A nanobody against a DUF6985 domain-containing protein

Here is our target, a DUF6985 domain-containing protein: MKKKNSQNTISYVVEDEGIAVDIILPRFGQQPIPVIYLESFEYNKQMKDAIDFITSHQIELYNIINNEMTTYISQVYNQDGNKALSQISLTKIYILLDEKDEYGLMFAWSGDSEHGIGIKMKNMSIVKIGAAEIAFL

And here is the starting binder, a nanobody, with both chains numbered sequentially: QVQLQESGGGLVQSGGSLRLSCAASRNIISKLAVGWYRQAPGNQRELVASITTLGIIDYVDSVKGRFTISRDIAENTVYLQMNSLNPEDTAVYYCKGMLLRNFNLTIYWGKGTQVTVSS

Computed backbone of the complex, before any changes:
Amino acid sequence: MKKKNSQNTISYVVEDEGIAVDIILPRFGQQPIPVIYLESFEYNKQMKDAIDFITSHQIELYNIINNEMTTYISQVYNQDGNKALSQISLTKIYILLDEKDEYGLMFAWSGDSEHGIGIKMKNMSIVKIGAAEIAFL
Amino acid sequence: QVQLQESGGGLVQSGGSLRLSCAASRNIISKLAVGWYRQAPGNQRELVASITTLGIIDYVDSVKGRFTISRDIAENTVYLQMNSLNPEDTAVYYCKGMLLRNFNLTIYWGKGTQVTVSS
């Protein structure tokens, strides 16, 4: 059951995975992206800070991530990484409460629809890239 | 419905070893990313070790070299071998399974097993 709360100027929904907030990151596309606070069921200011960080850094984040995905696809799949970028879309962001300043980005990719691509970040540094499950581990 | 059950906890002397098991109630362990977590009294639950569906393994620095995570698909179980235990490893250990299907994540937690390391 979805519940909307806008008391703090942020609308959120409580889902099975945790609190979800839809945002639009224009650098990544025009479609809303769910930001999932994994296994968190009470809203707090730390959650707003995580969204603000990602939103305010999205230009640099986009560049860092696309460079890493291009390299990853070339090395792991032996495909043209630059051409593959047009086949990739950001589907979810996970805020990881186990480590401060860590978050994961989950991408769908038609070149590997079964596994997708996942990137774990700490601040502006890539911690790991791999299949989609990397985004929430 | 998937259930995870931990076993293998107990009391052990410092320097000793224990092996924890996380058994799934269905033949699904090959489809789960699995993490071992621990929580000592007064602390937040922390990730200790993880294994992805593709077999990629990671450890927190404090256990690297002492703990080994592994998966046995035939036994439908994930293990955590804990060697060179010290009192700071005392905690309730939890198995967390994460099933990703069509980009929808389902999380399963075990009930936990107590590990106590005496000095």

Every structure and binding effect we discuss is a model's prediction, and none comes from an experiment.

Let's look at the site. The binder's CDR3 covers a largely hydrophobic surface formed by target strand residues L38, Y94, M106 and A108 and helix residue F136, with target E17, E39 and K92 offering polar partners. CDR2 meets target H115, K128, E133 and L137, and CDR1 also touches L137. We compare each mutant with the baseline, the best design so far.

Mutant 1. We begin with L54R and N104D. In CDR2, L54 rests against target H115, while N104 in CDR3 only grazes target E17 and K92. The pair is predicted to be strongly unfavorable for binding. The model cannot place this mutant reliably, and either new charge could be responsible.

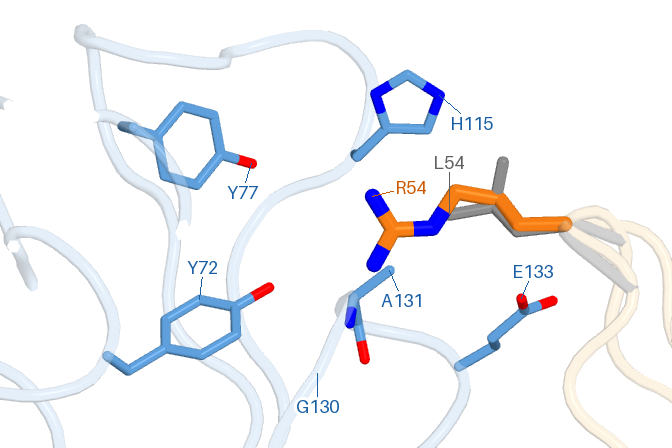
L54R laid onto the earlier design's pose near target H115 and E133, with the old side chain gray, the new one orange and target residues blue. In every panel, a dashed line is a polar contact in that particular model; the description keeps to bonds found in a majority of the models.

Mutant 2. The binder is altered by L54Q and L100E, replacing the leucine against target H115 and the CDR3 leucine against target M106 and F136. Its predicted grip is thereby greatly loosened. No dependable pose emerges. Burying a carboxylate against methionine and phenylalanine would be costly, though L54Q may contribute too.

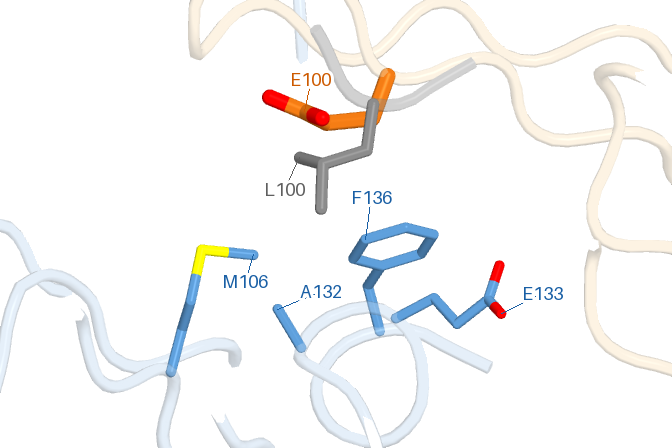
L100E with target M106, A132, E133 and F136.

Mutant 3. Next come K96A and L105F, both in CDR3. K96 forms a salt bridge with target E39, while L105 touches target E17, Y94 and F136 and hydrogen-bonds to E17 through its backbone. Benchmarked against the baseline, this mutant ranks far lower for predicted binding. Its placement is uncertain, and we cannot separate losing the charge from possible crowding by phenylalanine.

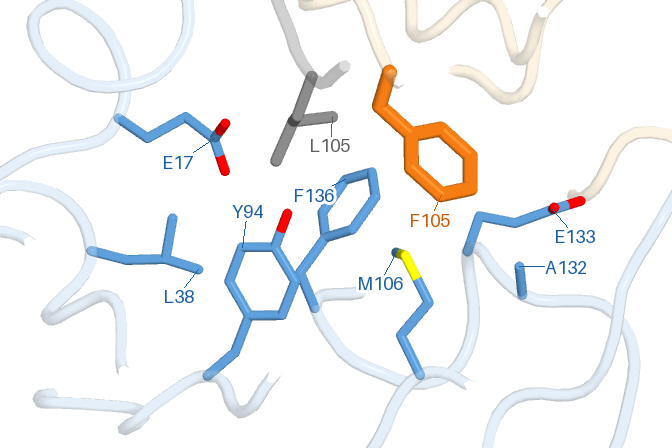
L105F with target E17, L38, Y94 and F136.

Mutant 4. Now take L100I alone, at the leucine lying against target M106 and F136. Put simply, the model expects this binder to stick far less tightly. It finds no trustworthy pose. Isoleucine is just as hydrophobic but branches nearer the backbone, so shape probably matters here.

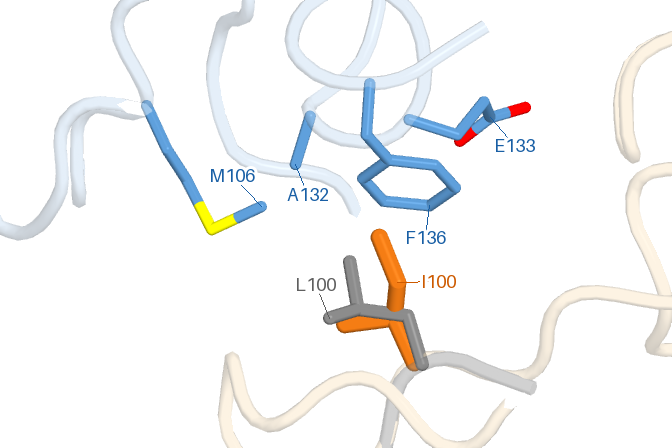
L100I with target M106, A132, E133 and F136.

Mutant 5. L54F puts an aromatic ring in place of the leucine touching target H115. The mutation is predicted to be unfavorable for binding. The ring keeps H115 and also reaches target A131, so the contacts alone do not explain the loss.

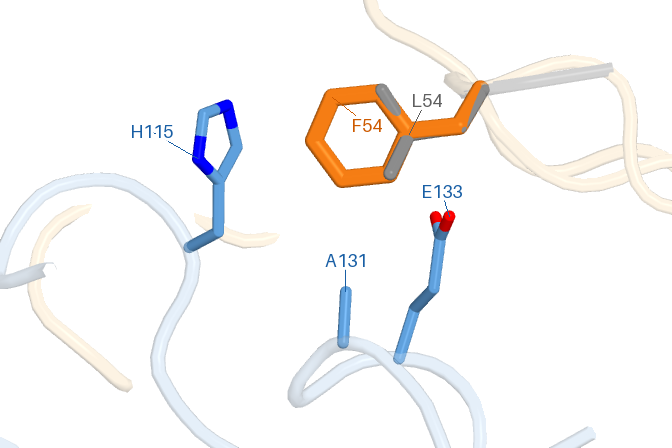
L54F with target H115, A131 and E133.

Mutant 6. The binder is altered by I107Q, at a CDR3 isoleucine nestled against target L38 and E39. Its modelled grip is thereby much weakened. The pose becomes unreliable, plausibly because a polar amide is a poor partner for the target's leucine.

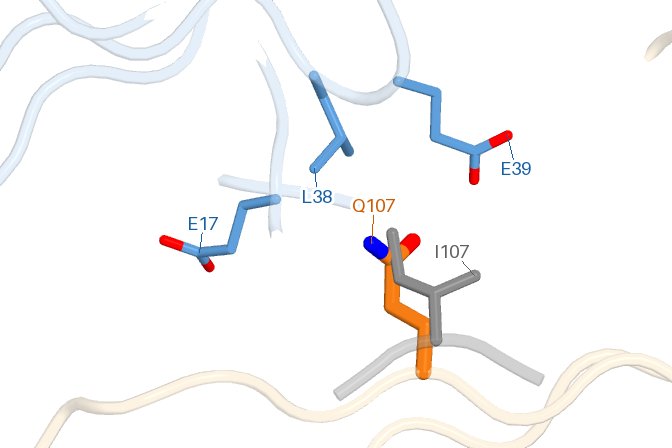
I107Q with target E17, L38 and E39.

Mutant 7. With L54H we return to the leucine beside target H115. Against the baseline, this mutant ranks lower for predicted binding. Like phenylalanine, histidine touches target H115 and A131. Both rings fall short despite their different polarity, suggesting that leucine's shape fits better.

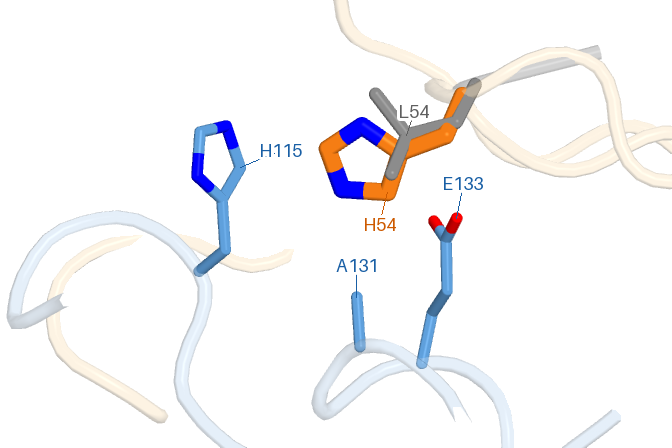
L54H with target H115, A131 and E133.

Mutant 8. Here we combine K96W and F103I in CDR3. K96 pairs with target E39, while F103 lies against target M106 and A108 and makes a backbone hydrogen bond to target K92. In short, the binder is predicted to stick much less tightly. The model cannot settle on a pose. Removing either the charge or the broad phenyl ring might account for that.

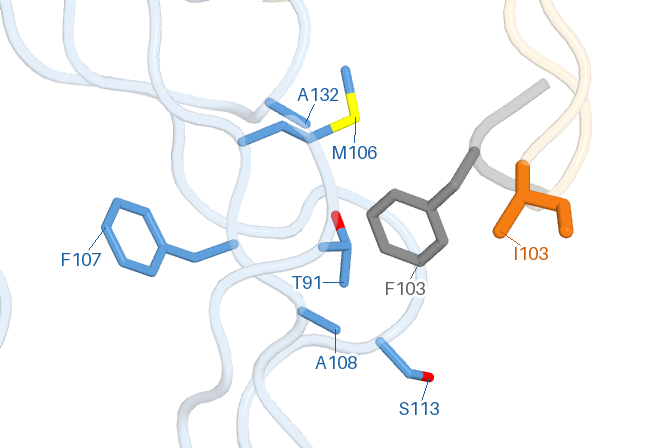
F103I laid onto the earlier design's pose near target M106, F107 and A108.

Mutant 9. Consider T52H with L105I. In CDR2, T52 hydrogen-bonds to target E133 and touches both it and target L137; L105 meets target E17, Y94 and F136. The pair is predicted to be roughly neutral for binding, so the baseline stays. H52 keeps its neighbors without the hydrogen bond, and I105 retains Y94 and F136 but loses E17. Those interactions may be dispensable here, or the mutations may offset each other.

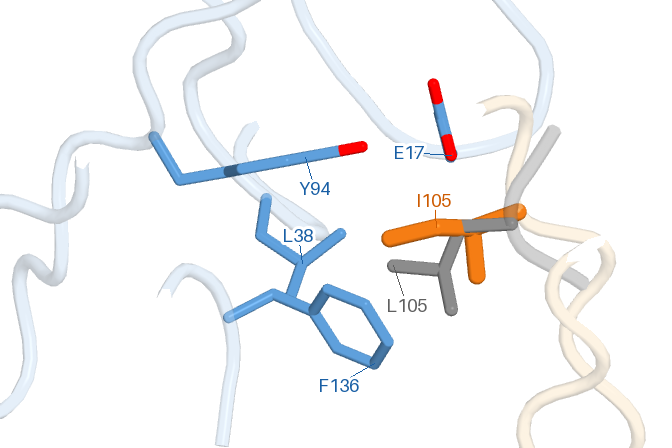
L105I with target E17, L38, Y94 and F136.

Mutant 10. The binder is altered by I56Q and L100Y. I56, in CDR2, only brushes target K128, and L100 sits against target M106 and F136. The predicted grip is thereby tightened, and both mutations enter the baseline. Q56 hydrogen-bonds to the backbone of target I129 and touches target I134, while Y100 keeps M106 and F136. Binder S50 gains target L137, although T52 loses its hydrogen bond to target E133 and F103 leaves target M106 and A108. The amide's new bond or the ring's broader surface could explain the gain.

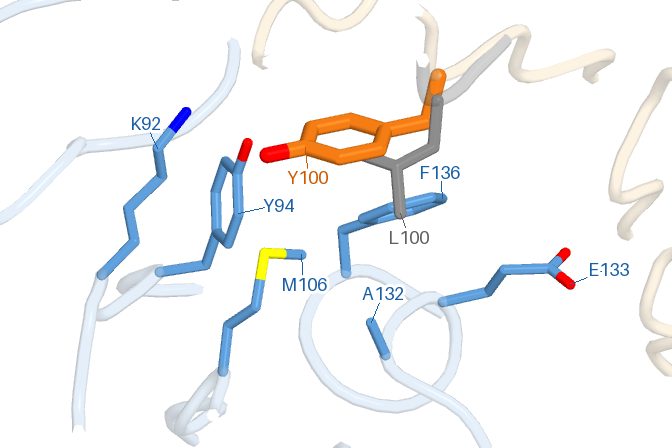
L100Y with target K92, Y94, M106 and F136.

Mutant 11. Now we pair L54D, beside target H115, with Y100L, which restores leucine against target M106 and F136. Benchmarked against the new baseline, the mutant ranks lower for predicted binding. L100 keeps those partners, but D54 sits near the like charge of target E133. Repulsion is a plausible cause, though removing the tyrosine may also matter.

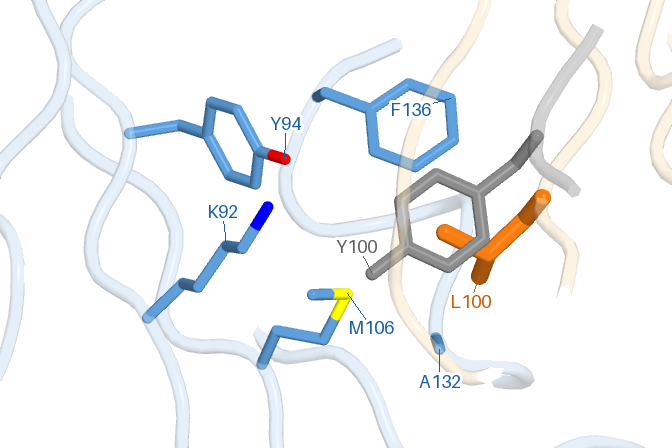
Y100L with target K92, Y94, M106 and F136.

Mutant 12. D58E lengthens a CDR2 acid that rests against target K128. Put simply, the model expects it to make the binder stick far less tightly. E58 does form a salt bridge with K128. However, binder Q56 trades target I129 and I134 for the backbone of A131, and T52 loses target L137. The longer side chain may unsettle its neighbors more than the bridge can repay.

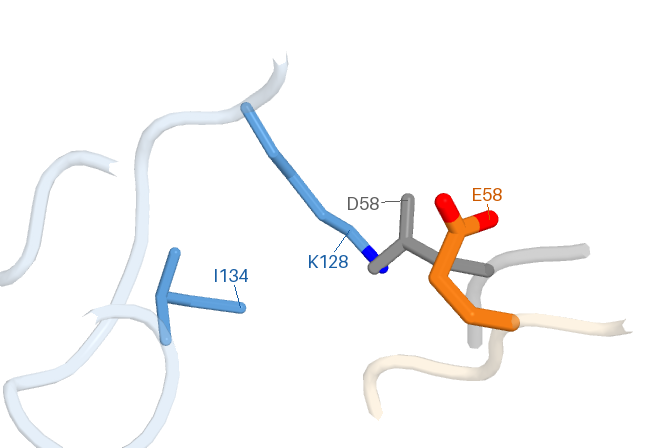
D58E with target K128 and I134.

Mutant 13. We try T52H by itself, where threonine now simply touches target E133 and L137. It is predicted to be highly unfavorable for binding. No reliable pose remains. The ring may be too bulky here, but it was tolerated alongside L105I on the earlier baseline, so its effect seems to depend on context.

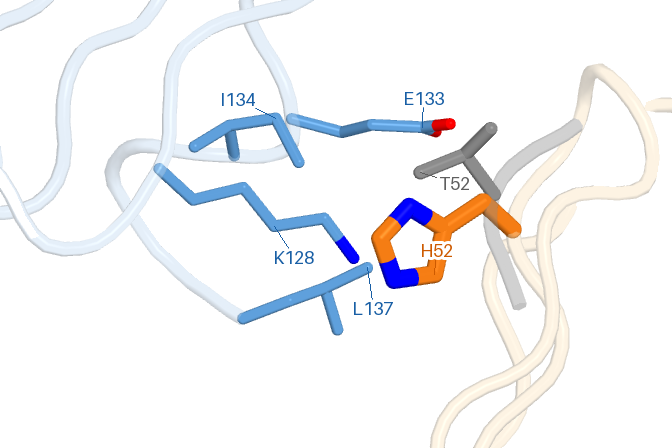
T52H with target K128, E133, I134 and L137.

Mutant 14. The binder is altered by A33T, at the CDR1 alanine touching target L137, and Y100L, at the tyrosine against target M106 and F136. Its computed grip is thereby loosened. T33 adds target E133 and L100 keeps its partners, while binder T52 loses target L137 and Q56 loses its bond to target I129. Either mutation might cause these shifts.

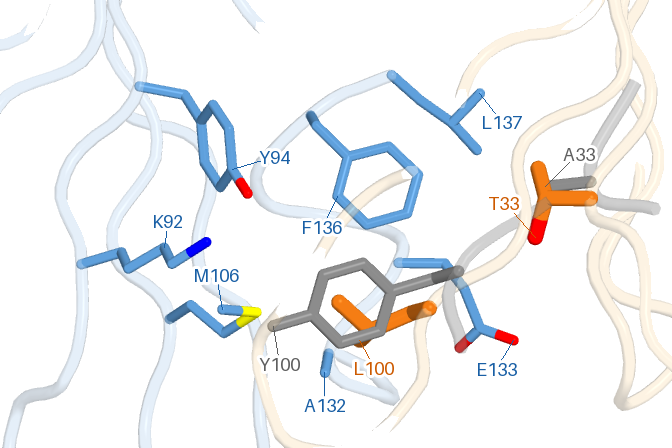
Y100L and A33T with target M106, E133, F136 and L137.

Mutant 15. T53F replaces a CDR2 threonine that touches target E133 and hydrogen-bonds to it through both backbone and side chain. Measured against the baseline by the model, it ranks far lower for predicted binding. The mutant has no convincing placement. Phenylalanine adds bulk and lacks the hydroxyl, which probably spoils the fit to the glutamate.

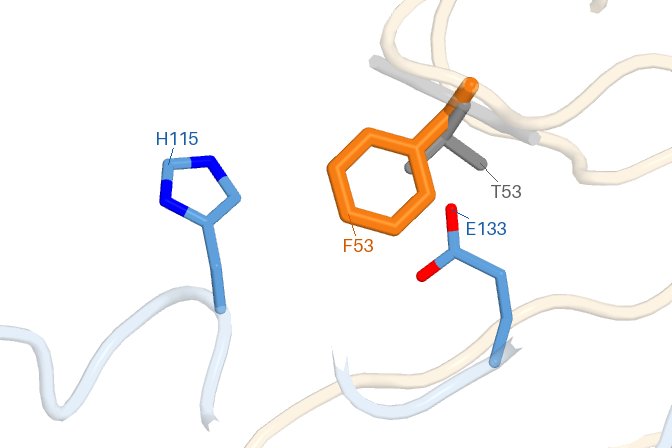
T53F with target H115 and E133.

Mutant 16. L105A trims the leucine that now touches target E17, L38, Y94 and F136. Simply put, the binder is predicted to stick more tightly, and we carry the mutation forward. A105 retains Y94, F136 and the backbone hydrogen bond to E17, and the pose shifts. Binder L47 reaches target L137, A33 moves to target E133, and T52 moves to target I134. The smaller side chain likely lets the nanobody settle differently.

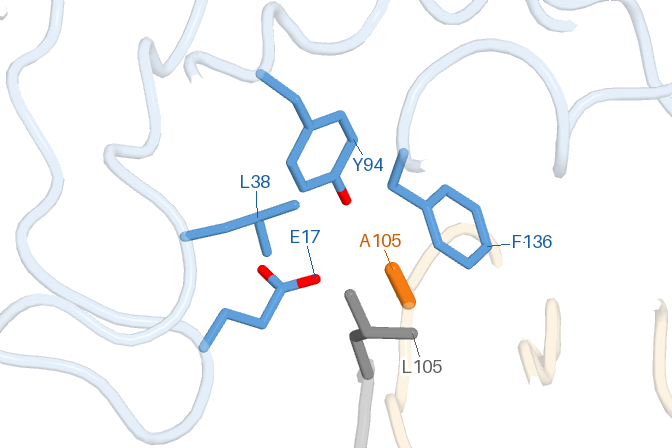
L105A with target E17, L38, Y94 and F136.

Mutant 17. Now we make Y100L alone. In the shifted pose, the tyrosine spans target M106, E114, H115, A132 and E133. The mutation is predicted to be unfavorable for binding. Leucine reaches only target M106 and F136, and binder A105 loses target Y94. This isolates a benefit of tyrosine on this baseline, probably from its reach across the site.

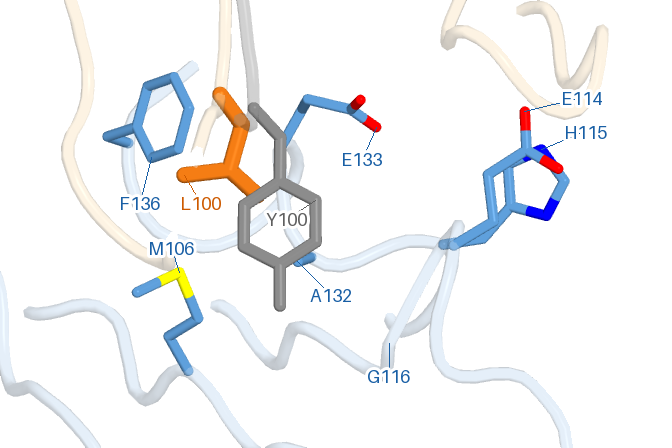
Y100L with target M106, E114, H115, A132, E133 and F136.

Mutant 18. The binder is altered by Y100I, at that same tyrosine spanning target M106, E114, H115, A132 and E133. Its predicted grip is thereby loosened. Isoleucine touches target A132, E133 and F136 but misses M106, E114 and H115. Again, an aliphatic side chain seems unable to cover what the ring does.

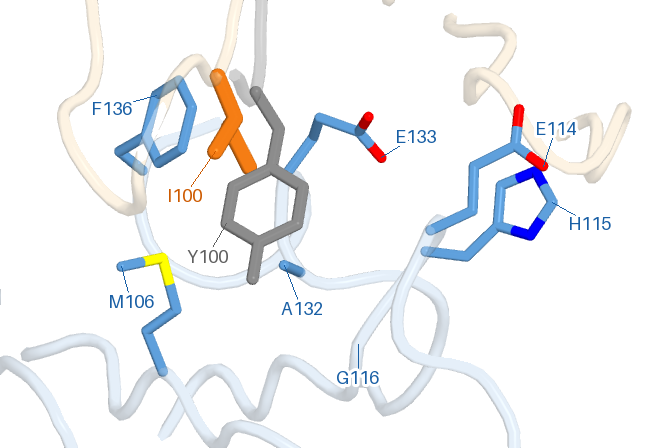
Y100I with target M106, E114, H115, A132, E133 and F136.

The best design overall is mutant 16, carrying I56Q, L100Y and L105A. It ranks far above the start for predicted binding, and its interface is modelled with confidence.

Here is its sequence: QVQLQESGGGLVQSGGSLRLSCAASRNIISKLAVGWYRQAPGNQRELVASITTLGQIDYVDSVKGRFTISRDIAENTVYLQMNSLNPEDTAVYYCKGMLYRNFNATIYWGKGTQVTVSS

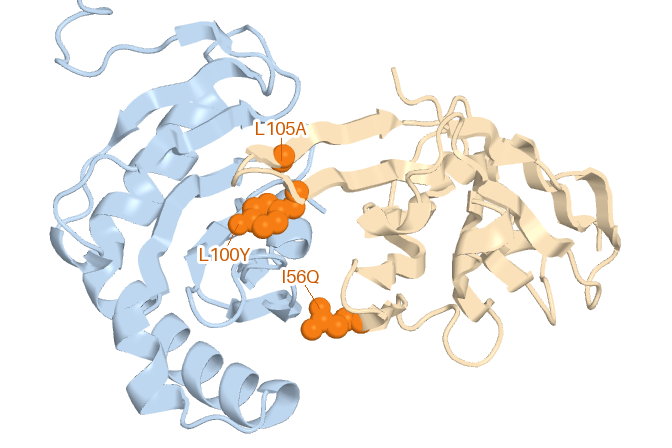
The whole final complex, with the target pale blue, the binder pale orange and the side chains that differ from the start as orange spheres.

So what does this target want? In CDR3, the predictions favor tyrosine at binder position 100, reaching from target M106 to H115 and E133, and a small alanine at 105, against target Y94 and F136. They also favor hydrophobic I107 against target L38 and F136. Binder K96, which ends up hydrogen-bonded to the backbone of target F136, and F103, against target A108, seem worth keeping, though neither was changed alone.

In CDR2, the predictions favor compact threonines at 52 and 53, the latter hydrogen-bonded to target E133, with leucine at 54 against target H115 and aspartate at 58. Glutamine at 56 ends up bonding to target Y72 and the backbone of A131, but its own contribution was never isolated.

The predictions argue against rings at binder positions 53 and 54, histidine at 52 without other changes, a longer acid at 58, isoleucine at 100 and glutamine at 107. Acids at 54 or 100 also look risky, though we saw them only in paired mutations. Above all, the model appears to favor side chains that fit together over any one added contact or salt bridge.